Interviewer: The target is an HTH marR-type domain-containing protein from Hyphomicrobiales.

Target sequence: MSGEYDERFFPAVFKEVVGFHLRIAQEASFEAFGVMAGKANLKPGWYALLTILNEAGSMTPSELSKHCGRDRSTLTSTLKALAARELIQRERKSDDQRSYEVRLTAVGFDIQRRLHAIAIEHERRLDEILGQDKDMLLAMLRRIASRI

Starting binder: ESEAERFFRAFRDTPQARRDFEELLRILRRERAEGNNFFDEEGLDPETATFEEFLDYMERNGHYEFLKRQ

Folding the sequences together gives this model.
């Protein structure tokens, strides 16, 4: 019983409620990603941050908070965990020691690549589930996000 | 010859390449001591890896773009 989705246990009134099904699908998708990341001794919450750093090269914590949408407390905790494992390192931005950027180490780059491979496999599974309807689903999700 | 191949041919003779090799192995040994054997699947054993194996690993695994940004 690895899947939690069972419509028999849902109130009938929610059958046609878009928001309810969006939440259920998002939760199921994130859980599936987390299971794959956990099998590799990786945290799914690292993926976005490591990916942003890989694309940007380096960033200040303030810029990272803005890009990943995390509050400062959650970001600080994640950065501390990544730094303790030497997946990231601090780099002095200038002569001002209070101003620093964060960048990937070589190991951090390799971990980002592994999390990315897991994300690709996760997306491949979504491709199989959605088939030809994927592009239509994306268009509808984007429409909701932009017009509501 | 690709830009990446040219880069690594020059990189191997730099002191930085040796420092990066030693640093990578140190970090990977620490990860293994913590129970994280991510790189066993990549064929890079931090206890026995040679410098040539490190360079081959870096080239195969796309580190050219990463190293250029450094």

Designer: All structures and outcomes here are computed predictions, untested by experiment.

Interviewer: How does Gly62→Thr, in a binder loop, fare?

Designer: It ranks far worse than the start. Glycine only grazes target Phe109, and with threonine the binder cannot be placed reliably. The loop may need a backbone shape that favors glycine.

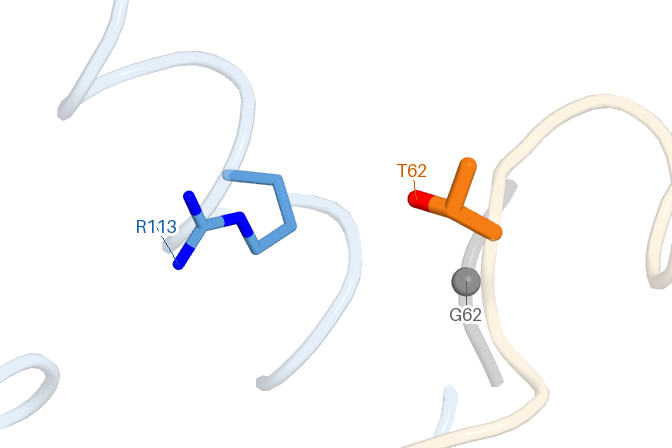
Gly62→Thr, with the old residue in gray, the new in orange and target Arg113 in blue. In every panel, a dashed line is a polar contact in that particular model; the text counts only contacts that most of the models share.

Interviewer: What about Arg30→Asn in helix 2?

Designer: Predicted affinity is lower, and the pose is uncertain. Arginine forms a salt bridge with target Glu86, which short, neutral asparagine presumably cannot replace.

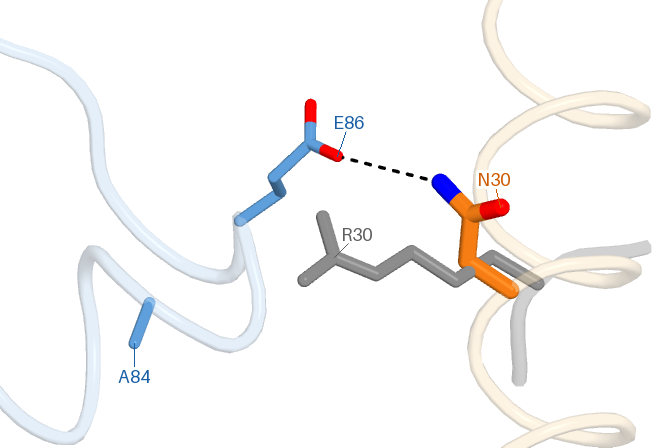
Arg30→Asn beside target Ala84 and Glu86.

Interviewer: And Arg26→His/Phe66→Met, in helices 2 and 4?

Designer: Computed binding goes down sharply, leaving no dependable pose. Binder Arg26 pairs with target Glu86, while Phe66 covers target Leu104, Thr105, Ala106 and Phe109. Either loss could be responsible.

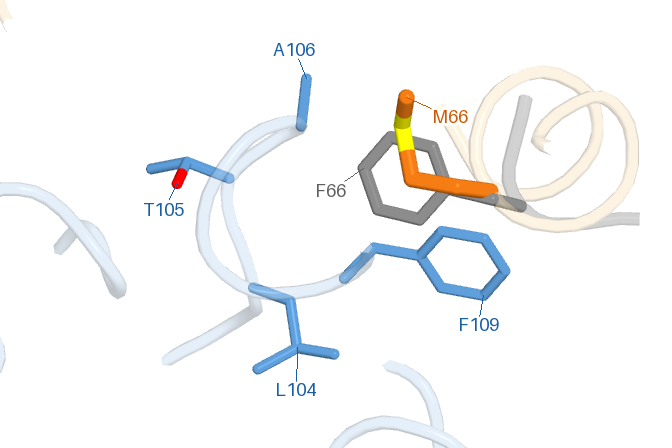
Phe66→Met with target Leu104, Thr105, Ala106 and Phe109.

Interviewer: What does Asn61→Trp do in helix 3?

Designer: It ranks much worse, so the start remains the incumbent. Asparagine has a backbone hydrogen bond with target Arg113. Tryptophan's bulk may be awkward here, but the pose is too uncertain to tell.

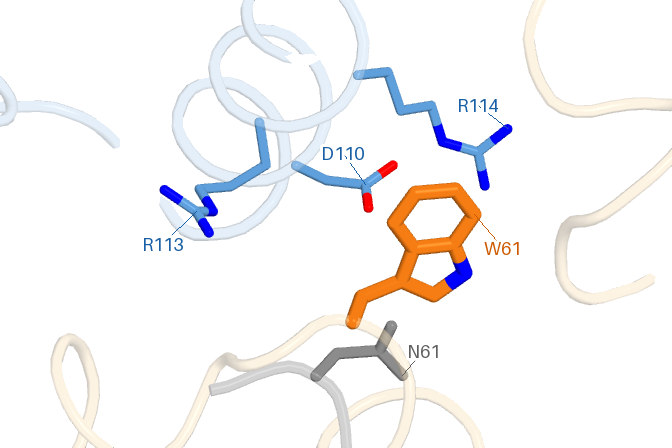
Asn61→Trp near target Asp110, Arg113 and Arg114.

Interviewer: And His63→Phe in helix 4?

Designer: Predicted affinity is much higher, making this the incumbent. Histidine touches target Phe109 and hydrogen-bonds to Asp110. Phenylalanine gives up that bond but rests against both residues and Ala106, suggesting that this stretch of target helix prefers a nonpolar ring.

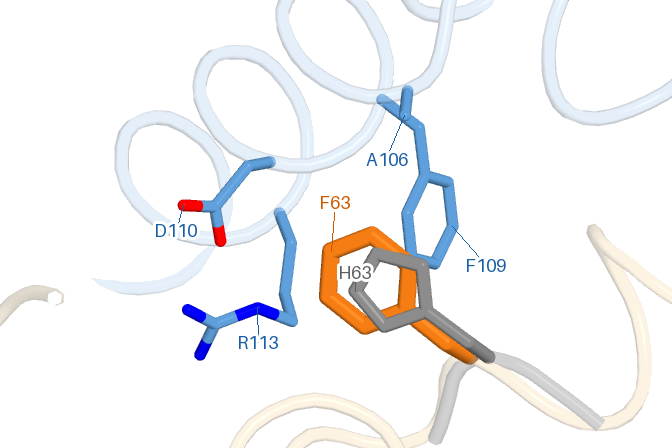
His63→Phe with target Ala106, Phe109, Asp110 and Arg113.

Interviewer: What follows from Arg30→Lys/Phe38→Val?

Designer: Computed binding goes down steeply. Lysine keeps the bridge to target Glu86. In the binder's loop, valine retains target Ala40 and Ile111 but loses the ring's reach to Lys39, Arg114 and Ile118. That seems the likelier cause, though neither edit is isolated.

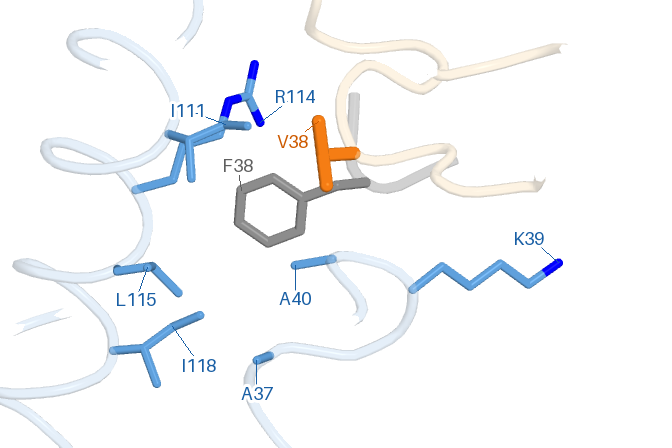
Phe38→Val among target residues including Ala40, Ile111, Arg114 and Ile118.

Interviewer: How about Glu23→Gln/Leu24→Met/Leu28→Tyr, all in helix 2?

Designer: The trio ranks better and is carried forward. Glutamine removes a negative charge near target Glu86, methionine keeps leucine's contacts with target Ala106 and Val107, and tyrosine adds a hydrogen bond to target Asp110. Both reduced repulsion and the new bond could contribute.

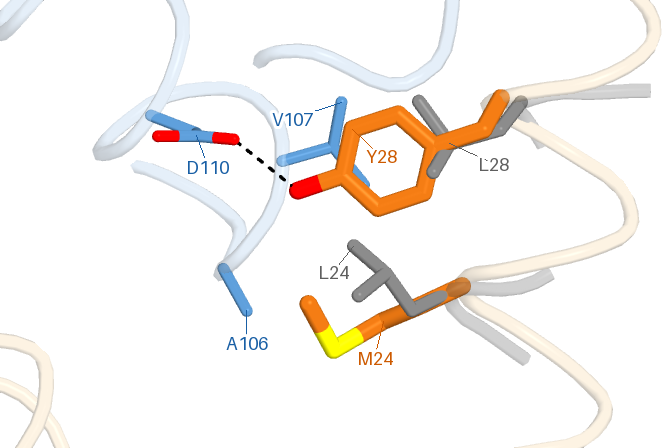
Leu24→Met/Leu28→Tyr with target Ala106, Val107 and Asp110.

Interviewer: And Glu31→Gln/Arg69→Ser, in helices 2 and 4?

Designer: Predicted affinity is lower. Glutamine trades a salt bridge with target Arg85 for hydrogen bonds and nearby packing, while serine loses arginine's bond to the backbone of target Asn54. The new contacts apparently don't compensate.

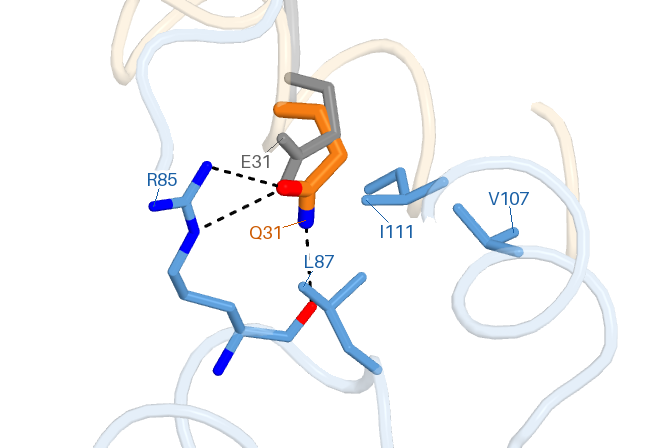
Glu31→Gln near target Arg85, Leu87, Val107 and Ile111.

Interviewer: What happens with Phe63→Leu?

Designer: It ranks worse. Leucine still meets target Phe109 and Asp110 but misses Ala106, so being nonpolar seems insufficient without the ring's size and shape.

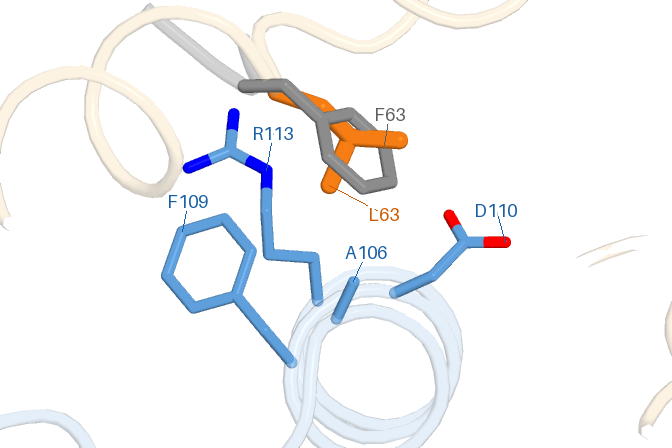
Phe63→Leu with target Ala106, Phe109, Asp110 and Arg113.

Interviewer: And Gly62→Leu?

Designer: Computed binding goes down. Both residues merely brush target Phe109, so contacts don't explain it. A backbone preference for glycine would fit both this and the threonine result.

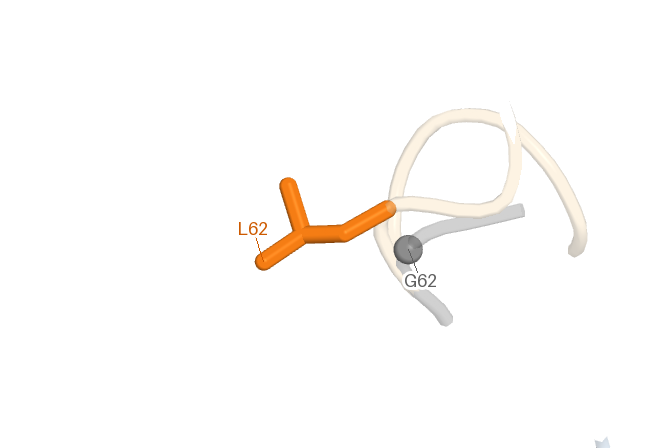
Gly62→Leu, with no target residue near enough to draw.

Interviewer: What about Arg30→Ile/Glu42→Val/Phe63→Val?

Designer: This ranks far worse, with no trustworthy pose. The edits remove salt bridges to target Glu86 and Arg113, along with the ring against target Ala106, Phe109 and Asp110. Their effects cannot be separated.

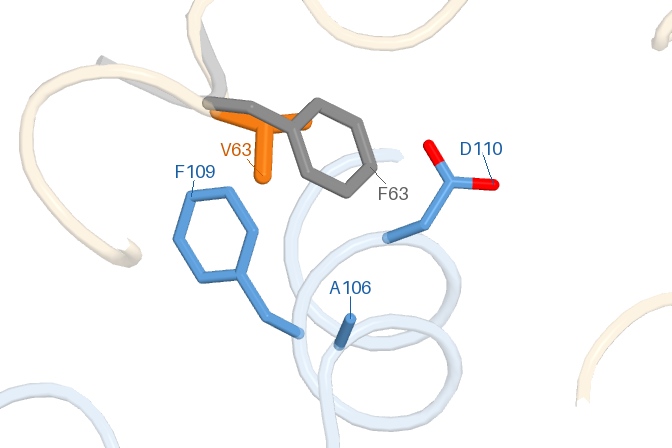
Phe63→Val with target Ala106, Phe109 and Asp110.

Interviewer: And Ile27→Val/Asn37→Ser, in helix 2 and the following loop?

Designer: Computed binding goes up, giving a new incumbent. Valine preserves contact with target Glu86 and Val107. Where asparagine has no stable partner, serine hydrogen-bonds to the backbone of target Lys39, perhaps securing the loop. Binder Gln23 also gains a bond to target Glu86, and neither edit can claim sole credit.

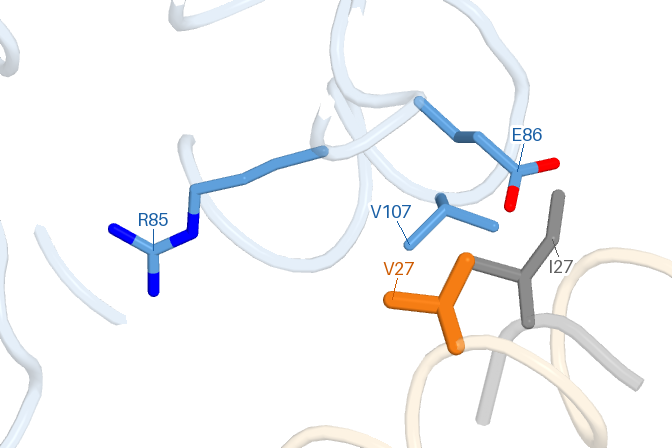
Ile27→Val beside target Arg85, Glu86 and Val107.

Interviewer: How does Phe39→Val/Asn61→Trp/Phe63→Ile compare?

Designer: It ranks worse. In the loop, valine swaps contact with target Ile111 for a backbone bond to Arg114. Tryptophan stays against target Arg113 without asparagine's hydrogen bond, and isoleucine keeps the ring's partners. Earlier single edits cast suspicion on binder positions 61 and 63.

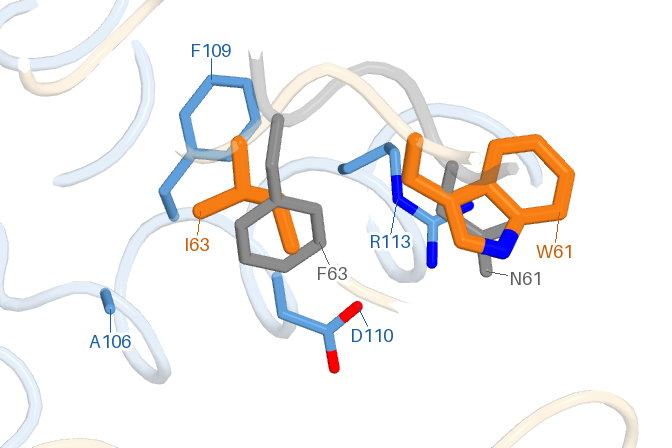
Phe63→Ile/Asn61→Trp with target Ala106, Phe109, Asp110 and Arg113.

Interviewer: And Glu31→Val/Phe38→Pro/Phe66→Ala?

Designer: Predicted affinity is far lower. Valine loses the bridge to target Arg85, and alanine keeps only target Phe109. Proline, which lacks a backbone NH, gives up broad packing and backbone bonds with target Lys39 and Arg114. Any of these losses could matter.

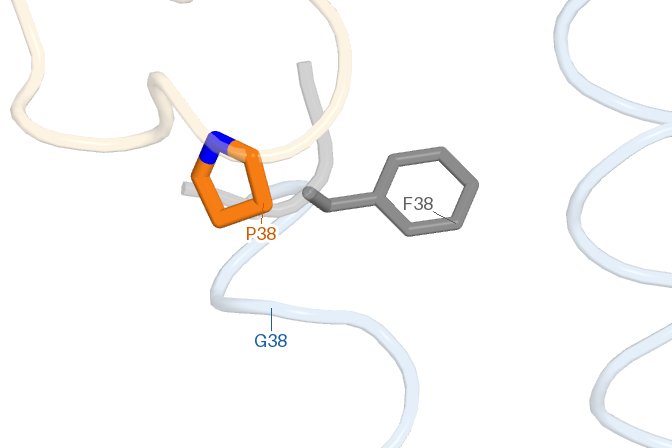
Phe38→Pro near target Gly38, with the old binder laid onto the new pose.

Interviewer: What comes of Gln23→Glu/Ser37→Asn/Asp56→Glu?

Designer: Computed binding goes down. Binder Glu23 puts a like charge beside target Glu86 in place of a hydrogen bond, plausibly repelling it. Asparagine keeps only the backbone-to-backbone bond with target Lys39. Binder position 56, in helix 3, has no lasting target contact either way.

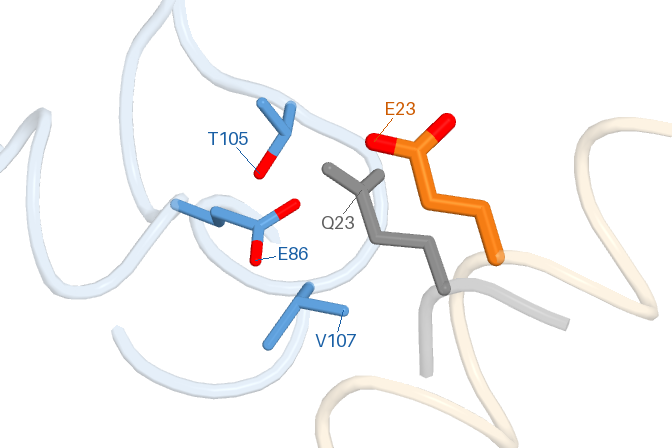
Gln23→Glu with target Glu86, Thr105 and Val107.

Interviewer: And Phe39→Val alone?

Designer: It ranks about the same, and the incumbent stays. Valine leaves target Ile111 and just skims Arg114. Gains elsewhere, including a bridge from binder Glu31 to target Lys39, may offset the losses. This suggests the other edits drive the drop in its earlier trio.

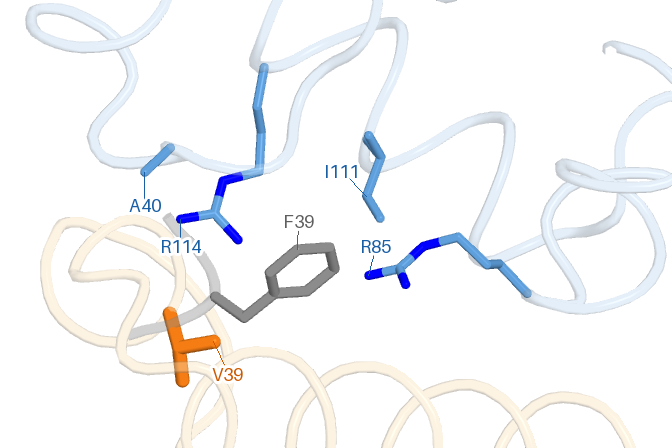
Phe39→Val near target Ala40, Arg85, Ile111 and Arg114.

Interviewer: What about Gln23→Tyr/Phe66→Gln?

Designer: Predicted affinity is much lower. Tyrosine loses the bond to target Glu86, and glutamine keeps target Phe109 but not Leu104, Thr105 or Ala106. Each replacement of binder Phe66 accompanies a large drop, suggesting its ring matters, though it never changes alone.

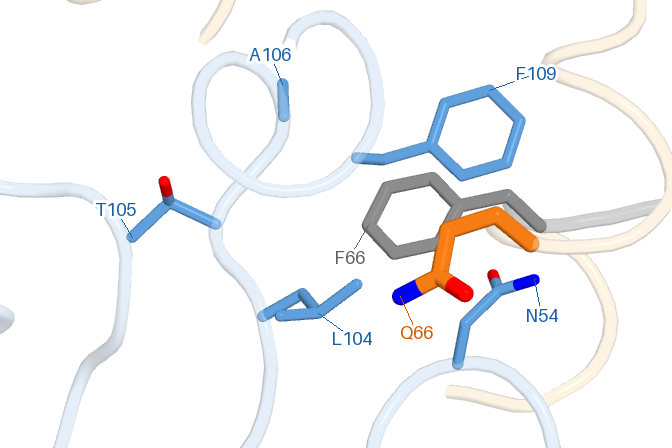
Phe66→Gln with target Asn54, Leu104, Thr105, Ala106 and Phe109.

Interviewer: And Tyr28→Leu/Ser37→Asp?

Designer: The pair ranks worse. Leucine loses tyrosine's hydrogen bonds to target Asp110 and Arg114 and its contact with Ile111. Aspartate touches target Lys39 without serine's bonds. Lost hydrogen bonding at either site could explain it.

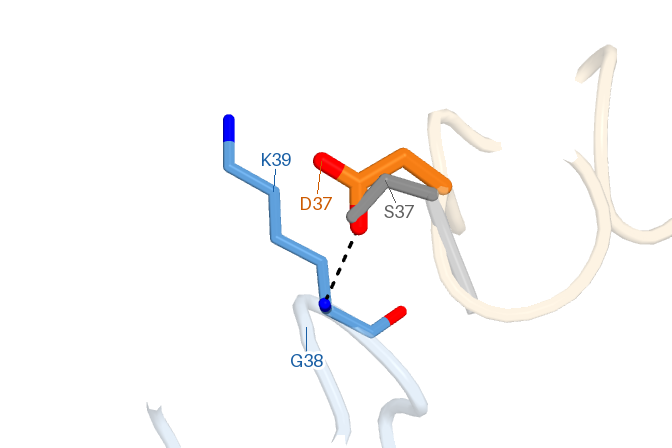
Ser37→Asp beside target Gly38 and Lys39.

Interviewer: How does Arg69→His fare?

Designer: Computed binding is essentially unchanged, so the edit isn't kept. Histidine exchanges bonds with target Asn54 for contact with Gly57 and a backbone bond to Arg103, apparently an even trade.

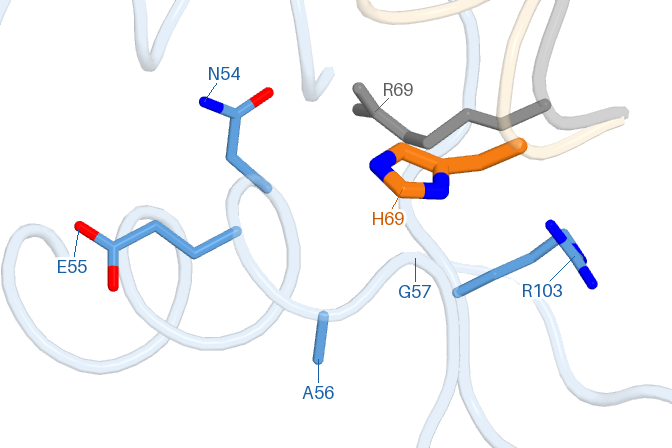
Arg69→His among target residues including Asn54, Gly57 and Arg103.

Interviewer: Which design is best overall?

Designer: The one carrying Glu23→Gln/Leu24→Met/Ile27→Val/Leu28→Tyr/Asn37→Ser/His63→Phe. It ranks far better than the start, with a confidently predicted interface.

Final binder: ESEAERFFRAFRDTPQARRDFEQMLRVYRRERAEGNSFFDEEGLDPETATFEEFLDYMERNGFYEFLKRQ

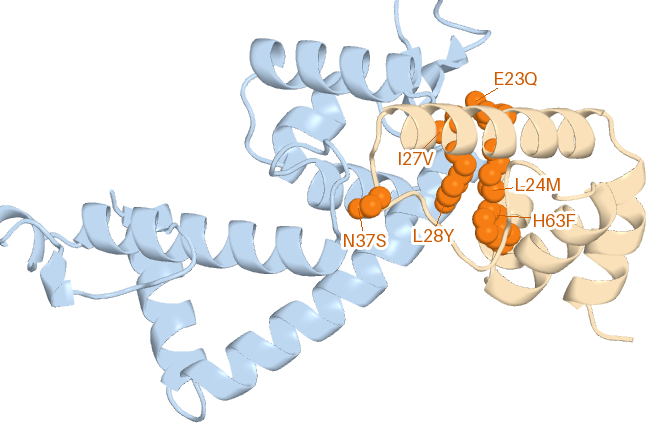
The final complex, with the target pale blue, the binder pale orange and side chains differing from the start as orange spheres.

Interviewer: What does this target want from a binder?

Designer: The predictions favor aromatic packing bordered by polar contacts. The clearest case is binder Phe63 against target Ala106, Phe109 and Asp110. Combined edits also support binder Phe66 over target Leu104, Thr105, Ala106 and Phe109, and binder Phe38 against target Ala40, Ile111 and Arg114.

Around target Glu86, they favor a positive side chain at binder position 30 and, less certainly, Arg26 and neutral Gln23. Grouped edits likewise point to binder Glu31 opposite target Arg85, and to hydrogen bonds from binder Tyr28 and Ser37. Binder positions 39 and 69 tolerate valine and histidine, respectively.

The predictions argue against replacing the binder's Gly62, putting tryptophan at 61, removing the rings at 38, 63 or 66, or placing negative charge beside target Glu86.